# Tuning a nanobody against a DUF1499 protein

The target is a DUF1499 domain-containing protein from Fusobacteriia. Its binding site combines a helix, a stretch of strand and a neighboring loop.

Target sequence: MKYILILSLLLLVGCTPATKKETGIIQGKFYPCPTSPNCVSSMVIEKNSHYIKPIVYNNITRNLAKEKIIVILEKSKNTTIIEYNDEYIHAEVRSAFFKFIDDIEFYFPKDKNIIHVRSLARTGYSDFGVNRKRMEKIRVKFYE

Starting nanobody: EVQLVESGGGLVQAGGSLRLSCVASGITVSTSLLAWYRQPPGNERDWVATILPKPIFYADSVKGRFTVSRDNAKNTLYLQMNSLEPEDTATYYCWDLENEIWGQGTLVTVSS

Folding the sequences together gives this model.
């Protein structure tokens, strides 16, 4: 009886909207996108609606690819780099008027010339494609 | 013309300390995006630290042992290296992220 109530309460909590969203790398992977359409990730299968292509690089080192992302982010409006280490970059993008926060993540595997990307809104259900558009703009700047 | 000139390298015993300098011209250290890299003998350049106008980020292998600082009056970036290990033996380079300019490097040798 008590365990059924506790289990039911846990299920209700797991169905709440505008939920806590995790960032970071666990065993070489981003946290999964939430079910809401305000998240894109390069680590899902191409048929998934959250899918976005990773950034591919060929003629620069992994470290220089990381530095190029840093320069792009530092020159981007309302963007703050939160974490930067050997294989991972995390930045926040803040709206000046609406207090919306998006998280942008980059993962740099050591043995592949790709940058995995994830971009998500912390709140709401739809971002009207903003996270995808932002990531595509970053891709364009990376190749400039 | 942007130039970066590293100095302060030398031979030091394990457990010792060194301070490297990177004197900049053509840029302002306090507002520039800069980095320290190192190249161990026979290896590729490894990231050490990235210096943004406000935050500084360090590679895991040097956290707690290495500290970056600036002297804006001398337009100079410093790398204080403490608790040196033989694995820290490398040529150390200063790097300007935006202009993509390397310094000439300064050699650090850490003996056992």
């Amino acid at each position: 009886m008590k365990y059924i109530l506790i289990l039911s309460l846990l299920l209700l909590v797991g169905c709440t909207p505008a939920t806590k969203k995790e960032t970071g790398i666990i065993q070489g992977k981003f946290y999964p996108c939430p079910t809401s359409p305000n998240c894109v990730s390069s680590m899902v299968i191409e048929k998934n609606s959250h899918y976005i292509k990773p950034i591919v690089y060929n003629n620069i080192t992994r470290n220089l690819a990381k530095e190029k992302i840093i320069v792009i982010l530092e020159k981007s409006k309302n963007t703050t780099i939160i974490e930067y280490n050997d294989e991972y970059i995390h930045a926040e993008v803040r709206s000046a008027f609406f207090k919306f926060i998006d998280d942008i993540e980059f993962y740099f595997p050591k043995d592949k010339n790709i940058i995995h990307v994830r971009s998500l809104a912390r709140t709401g259900y739809s971002d009207f494609g903003v996270n995808r558009k932002r990531m595509e703009k970053i891709r364009v700047k990376f190749y400039e | 013309e942007v130039q970066l000139v590293e100095s302060g390298g030398g031979l030091v015993q394990a457990g010792g300390s060194l301070r490297l300098s990177c004197v900049a011209s053509g840029i302002t250290v306090s507002t520039s995006l800069l980095a320290w890299y190192r190249q161990p003998p026979g290896n590729e350049r490894d990231w050490v630290a990235t210096i943004l106008p406000k935050p500084i980020f360090y590679a895991d292998s040097v956290k707690g042992r290495f500290t970056v600082s600036r002297d804006n009056a001398k337009n100079t970036l410093y790398l204080q290296m403490n608790s040196l290990e033989p694995e820290d033996t490398a040529t150390y380079y200063c790097w300007d992220l935006e202009n993509e300019i390397w310094g000439q490097g300064t050699l650090v040798t850490v003996s056992s």

The target's helix presents hydrophobic I70 and V71 among polar N63 and charged E67, E74 and K75. Its strand residues T80 to N85 lead into D86. Below, residues belong to the nanobody unless marked as the target's, and numbering is sequential along each chain rather than by an antibody scheme.

Every structure and binding verdict here comes from prediction, not measurement. Each mutant is built on and compared with the baseline, the best design so far.

## 1. Position 56

Q: I56 in CDR2 makes no lasting contact with the target. Does I56->T matter?

A: It is predicted to improve binding and enters the baseline. T56 does not engage the target either, so contacts don't explain the gain.

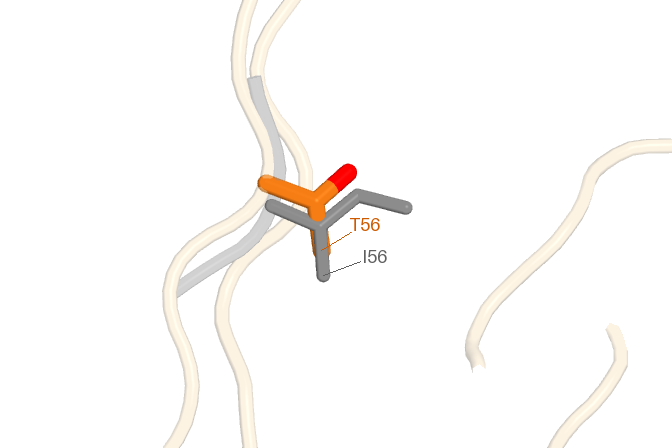
I56->T, with the old side chain gray and the new one orange; target residues, blue in close-ups, are too distant to appear. Only one of the repeated predictions is pictured each time, with dashes for its possible hydrogen bonds; the text goes by what most predictions agree on, which may be fewer bonds.

## 2. Positions 33 and 59

Q: L33 in CDR1 rests against target V71 and E74, while A59 in CDR2 grazes target D86. What do L33->T and A59->V do?

A: They are predicted to weaken binding sharply, and the nanobody cannot be placed reliably. Smaller, polar threonine may cover the helix poorly, though valine could contribute.

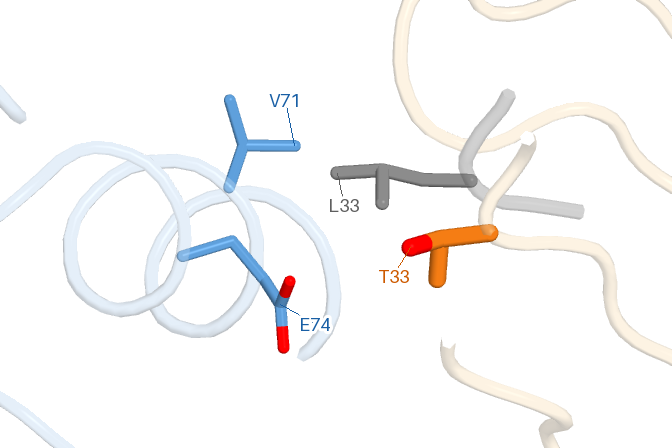
L33->T beside target V71 and E74.

## 3. Positions 97 and 98

Q: In CDR3, L97 touches target E67, I70 and V71, while E98 touches target V71 and forms a salt bridge with target K75. How do L97->N and E98->W fare?

A: The mutant badly underperforms in silico, with no dependable binding orientation. Removing a hydrophobic contact and a charge pair together is a plausible cause.

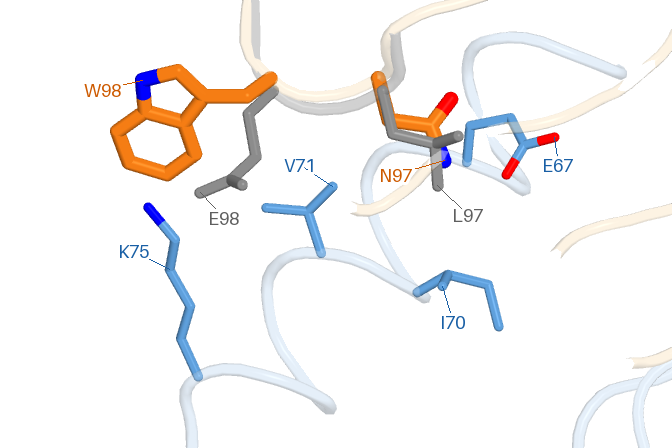
L97->N and E98->W overlaid on the earlier pose, with target E67, I70, V71 and K75.

## 4. Positions 31 and 55

Q: Neither T31 in CDR1 nor P55 in CDR2 consistently meets the target. What comes of T31->D and P55->N?

A: This is a better predicted binder, and both mutations are kept. N55 hydrogen-bonds to the backbone of target I81, and W95 gains contact with target E67. D31 stays unengaged, making N55 the likelier contributor, although neither is tested alone.

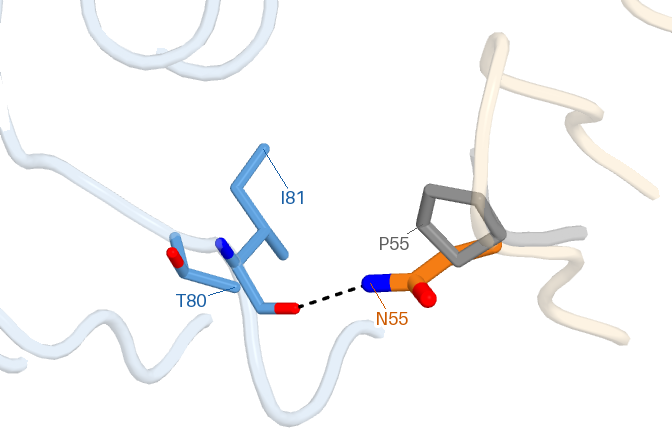
P55->N beside target T80 and I81.

## 5. Positions 52 and 55

Q: L52 in CDR2 lies against target I70 and E74, and N55 bonds to the target's I81 backbone. What about L52->R with N55->S?

A: Predicted binding is greatly impaired, and no convincing complex emerges. Arginine brings charge to a partly hydrophobic spot, and serine may be too short for the backbone bond.

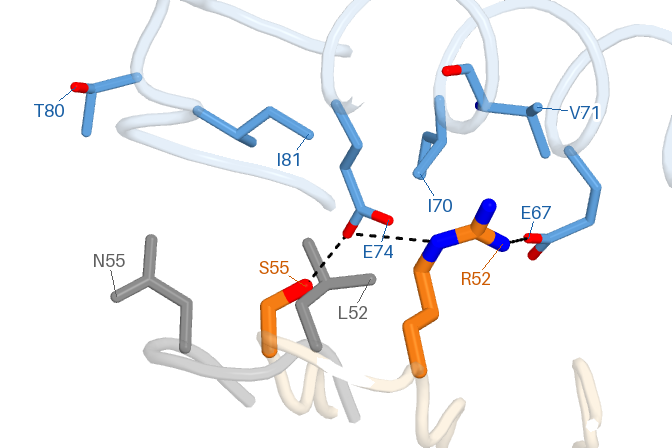
L52->R and N55->S with target residues including I70, E74 and I81.

## 6. Positions 52 and 97

Q: L52 meets target I70 and E74; L97 meets target E67, I70 and V71. What happens with L52->F and L97->F?

A: The result is a far poorer predicted binder whose placement is uncertain. Two rigid rings may crowd the space around target I70.

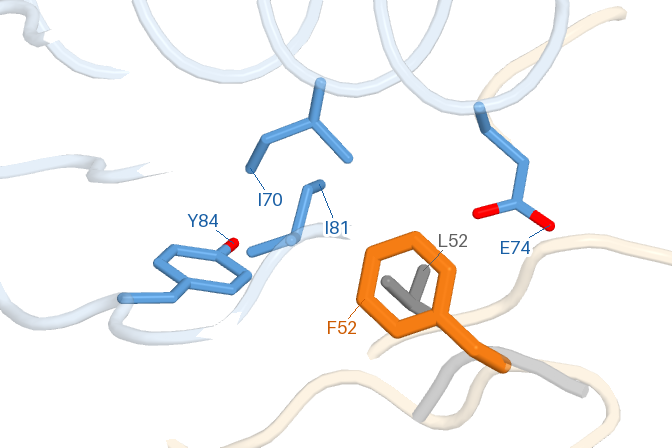
L52->F with target I70, E74, I81 and Y84.

## 7. Positions 33 and 55

Q: L33 covers target V71 and E74, and N55 holds the target's I81 backbone. How do L33->T and N55->Q compare?

A: They are predicted to weaken binding greatly. Q55 preserves the backbone bond, but T33 leaves target V71 and only brushes target E74. Target E67 gains a bond from T50 while losing one from W95 and its packing with Y37, and F57 leaves target I82. Reduced helix coverage is a likely factor.

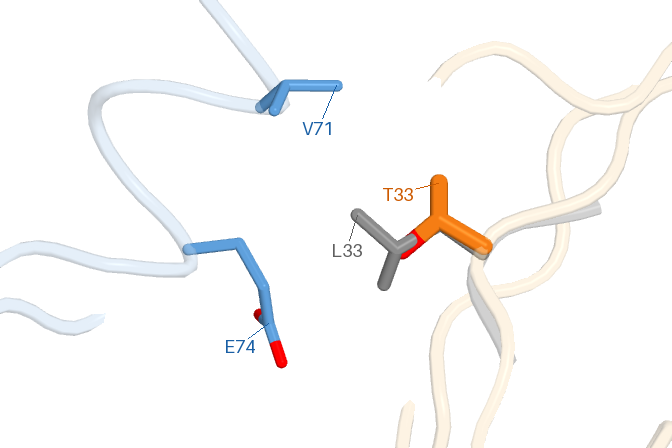
L33->T near target V71 and E74.

## 8. Position 33

Q: What does L33->P alone do at this contact with target V71 and E74?

A: The mutant underperforms in silico. P33 has no persistent partner, and L97 also loses target V71, suggesting that covering this hydrophobic residue matters.

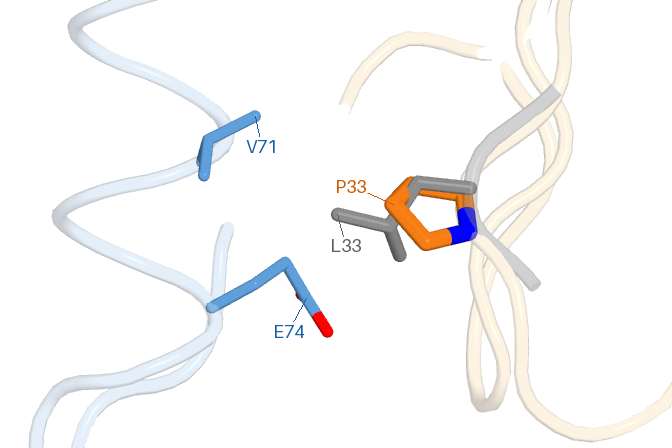
L33->P beside target V71 and E74.

## 9. Positions 53 and 55

Q: In CDR2, P53 skims target E74 and N55 bonds to target I81. What follows from P53->G and N55->P?

A: Binding is predicted to be much weaker. Neither new residue holds the target, and F57 loses target I82, although T50 gains a hydrogen bond to target Y84. Proline cannot replace asparagine's bond, and glycine may loosen the loop.

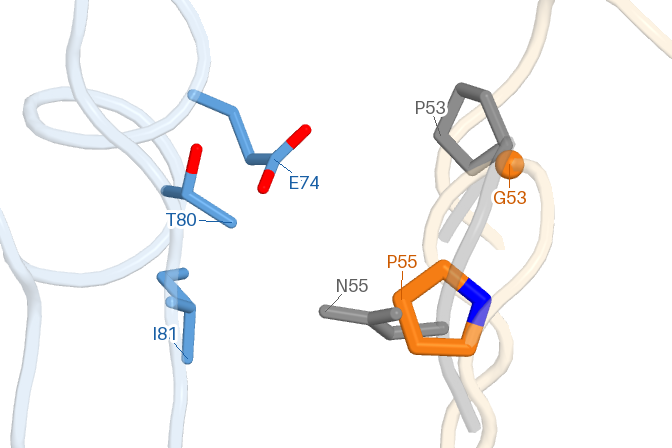
P53->G and N55->P with target E74, T80 and I81.

## 10. Positions 57 and 59

Q: F57 in CDR2 spans target I81 through Y84, while A59 has no regular partner. How do F57->W and A59->H perform?

A: They are predicted to impair binding. W57 spans the same residues, H59 reaches target D86 and T50 bonds to target Y84, but N55 loses its backbone bond. The added bulk may nudge CDR2 out of position.

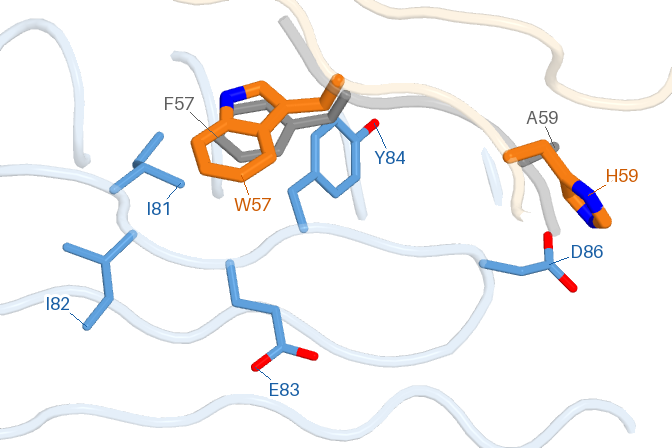
F57->W and A59->H with target I81 through Y84 and D86.

## 11. Position 28

Q: T28 in CDR1 has no stable contact with the target. Does T28->A make a difference?

A: Predicted binding is essentially unchanged, and the baseline keeps T28. A28 is equally uninvolved at the interface.

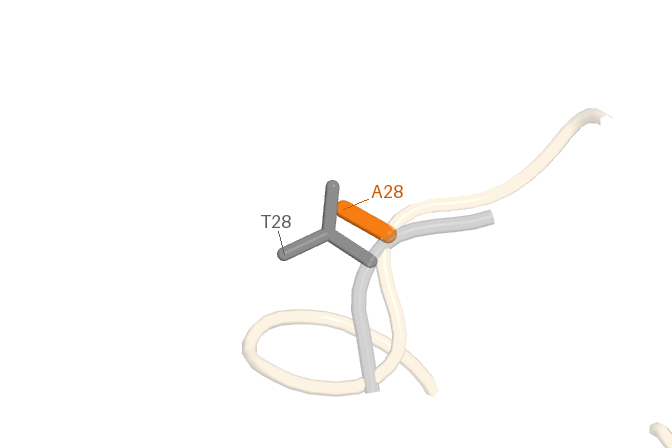
T28->A, with no target residue near enough to show.

## 12. Position 52

Q: L52 sits against target I70 and E74. What does L52->R do by itself?

A: It is predicted to impair binding severely, leaving no trustworthy arrangement. Arginine could in principle pair with target E74, but this spot seems to need compact hydrophobic packing. This mutation alone could account for mutant 5.

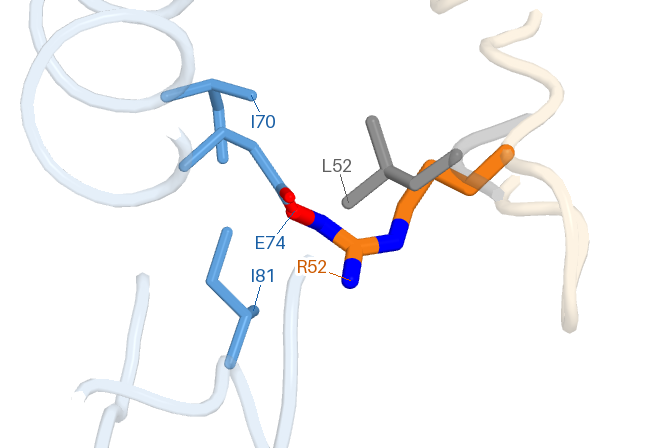
L52->R with target I70, E74 and I81.

## 13. Positions 33 and 55

Q: L33 contacts target V71 and E74, and N55 bonds to target I81. Where do L33->I and N55->R lead?

A: The mutant roughly matches the baseline in silico and is not adopted. I33 retains leucine's contacts, and R55 bonds to the backbone of target I81 and I82. L52 and L97 lose target I70, perhaps offsetting any gain.

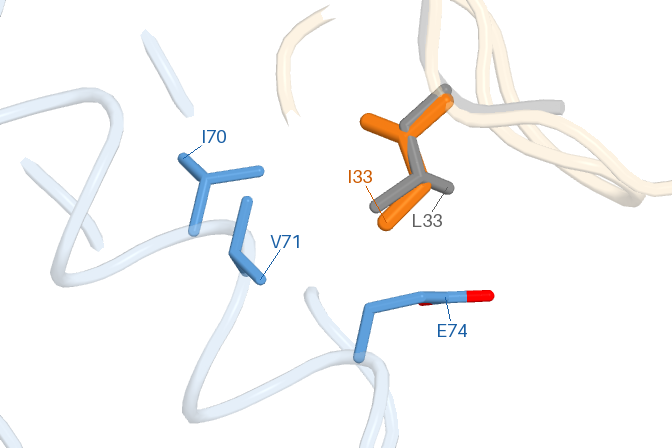
L33->I with target I70, V71 and E74.

## 14. Positions 35 and 97

Q: A35 in CDR1 just reaches target E67, while L97 covers target E67, I70 and V71. What is the effect of A35->I and L97->P?

A: This is a much poorer predicted binder. I35 presses against target E67, P97 retains only target V71, and L52 loses target I70. New contacts from L33 and T50 do not compensate. Proline may distort CDR3, or isoleucine may crowd the target's glutamate.

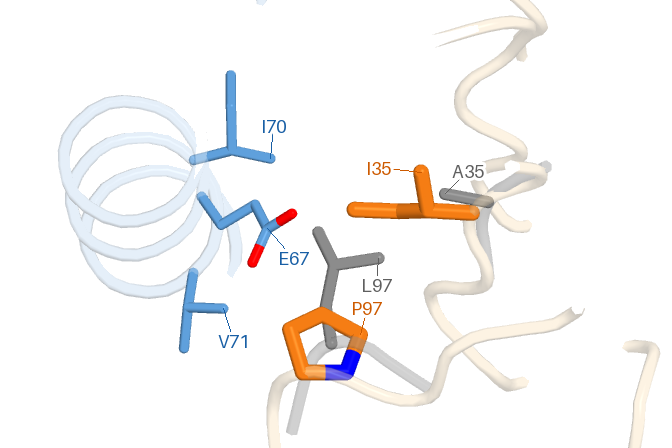
A35->I and L97->P with target E67, I70 and V71.

## 15. Positions 35 and 57

Q: A35 lightly touches target E67, and F57 lies along target I81 through Y84. What about A35->L with F57->L?

A: The pair underperforms heavily in silico, and the binding geometry is unresolved. Crowding at 35, loss of the broad ring at 57, or both could be responsible.

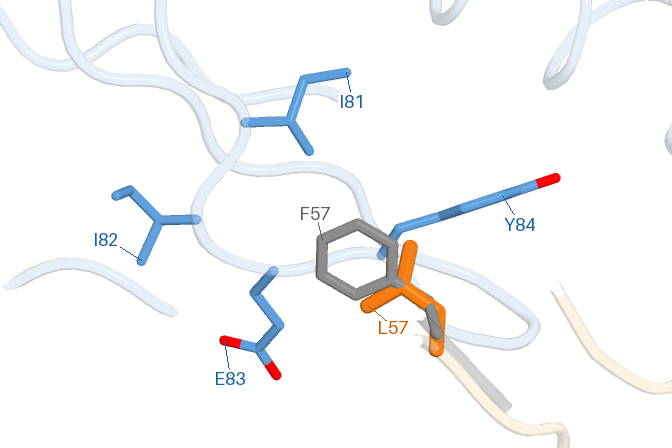
F57->L overlaid on the earlier pose, with target I81 through Y84.

## 16. Positions 33 and 52

Q: L33 touches target V71, L52 touches target I70, and both meet target E74. How do L33->F and L52->I fare?

A: Predicted binding weakens drastically, with no reliable placement. Both replacements are hydrophobic, so shape probably matters as well as chemistry.

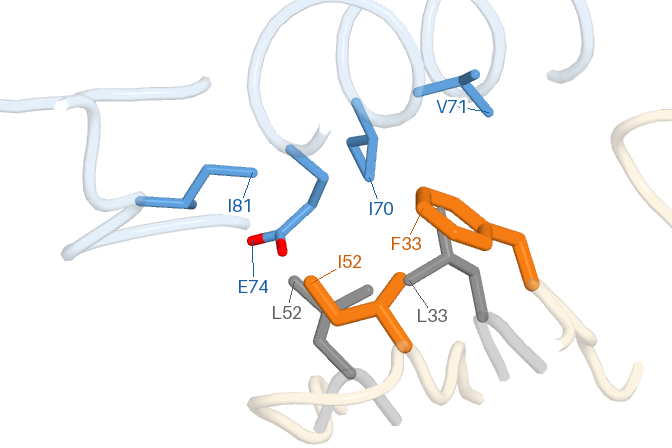
L33->F and L52->I with target I70, V71, E74 and I81.

## 17. Positions 95 and 97

Q: In CDR3, W95 touches and hydrogen-bonds to target E67, while L97 contacts target E67, I70 and V71. What do W95->R and L97->Y bring?

A: They are predicted to strengthen binding, and both join the baseline. R95 forms a salt bridge with target E67, though Y37 loses its packing there. Y97 lies against target E67 and I70 and hydrogen-bonds to target Y84, using a hydroxyl that phenylalanine lacks. Either new polar interaction could explain the gain.

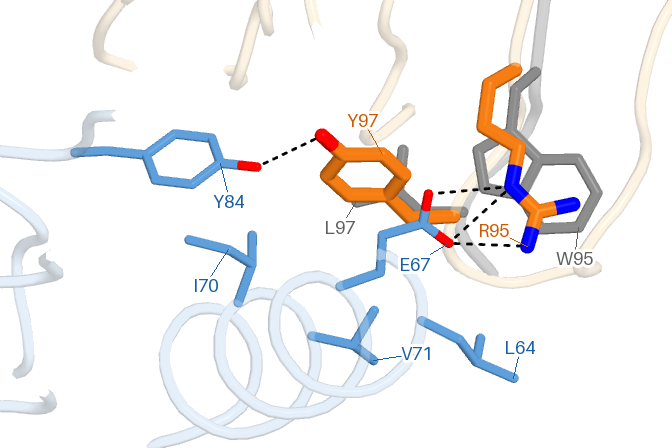
W95->R and L97->Y with target L64, E67, I70, V71 and Y84.

## 18. Positions 55 and 57

Q: N55 bonds to the target's I81 backbone, and F57 covers target I81 through Y84. What results from N55->M and F57->I?

A: The mutant is a far poorer predicted binder. The nanobody shifts: M55 meets target Y84, I57 meets target I70, I81 and Y84, and framework D46 and W47 engage target N63. L33, Y37 and W47 each lose a contact. Removing both the backbone bond and the ring probably loosens the hold on the strand.

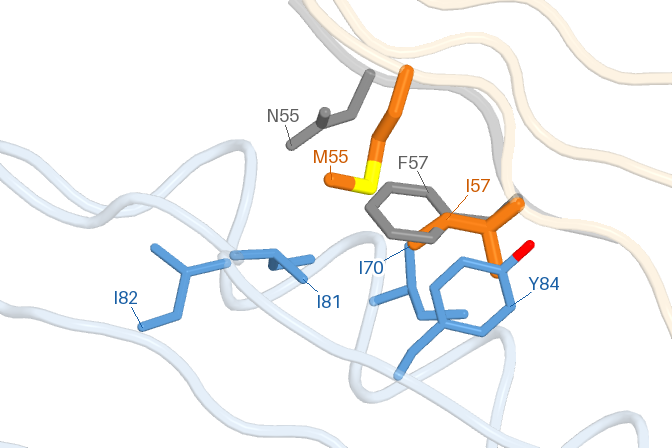
N55->M and F57->I with target I70, I81, I82 and Y84, the old binder overlaid on the new pose.

## What this target wants

The best design is mutant 17, a far better predicted binder than the start, with a confidently modelled interface. It carries T31->D, P55->N, I56->T, W95->R and L97->Y.

Final sequence: EVQLVESGGGLVQAGGSLRLSCVASGITVSDSLLAWYRQPPGNERDWVATILPKNTFYADSVKGRFTVSRDNAKNTLYLQMNSLEPEDTATYYCRDYENEIWGQGTLVTVSS

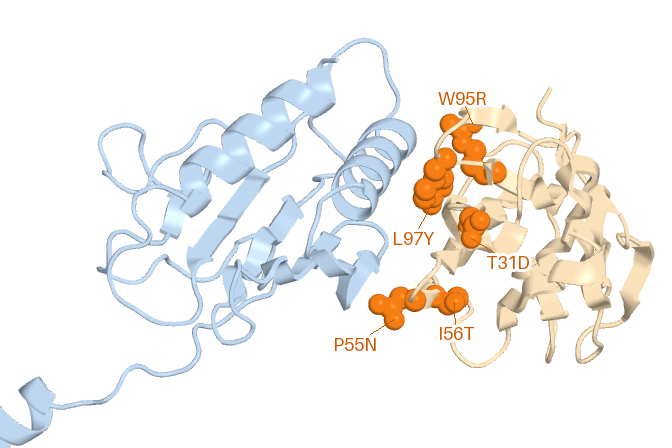
The final complex, with the target pale blue, the nanobody pale orange and mutated side chains as orange spheres.

On the helix, the predictions favor medium-sized hydrophobic side chains over target I70, V71 and E74: leucine at 52, and leucine or perhaps isoleucine at 33. Opposite charges flank this patch, with R95 meeting target E67 and E98 meeting target K75. Alongside R95, tyrosine at 97 links the helix to target Y84.

Along the strand, they favor phenylalanine at 57 and a side chain at 55 that can donate a hydrogen bond to the target's backbone. Threonine at 56 helps for no visible reason. Framework Y37 and R45 hold target N63, while W47 and CDR2's T50 rest against target Y84.

The clearest things to avoid are arginine at 52 and proline at 33. Paired mutations also argue, less directly, against threonine or phenylalanine at 33, extra bulk at 35, asparagine or proline at 97, and an aliphatic replacement for the ring at 57.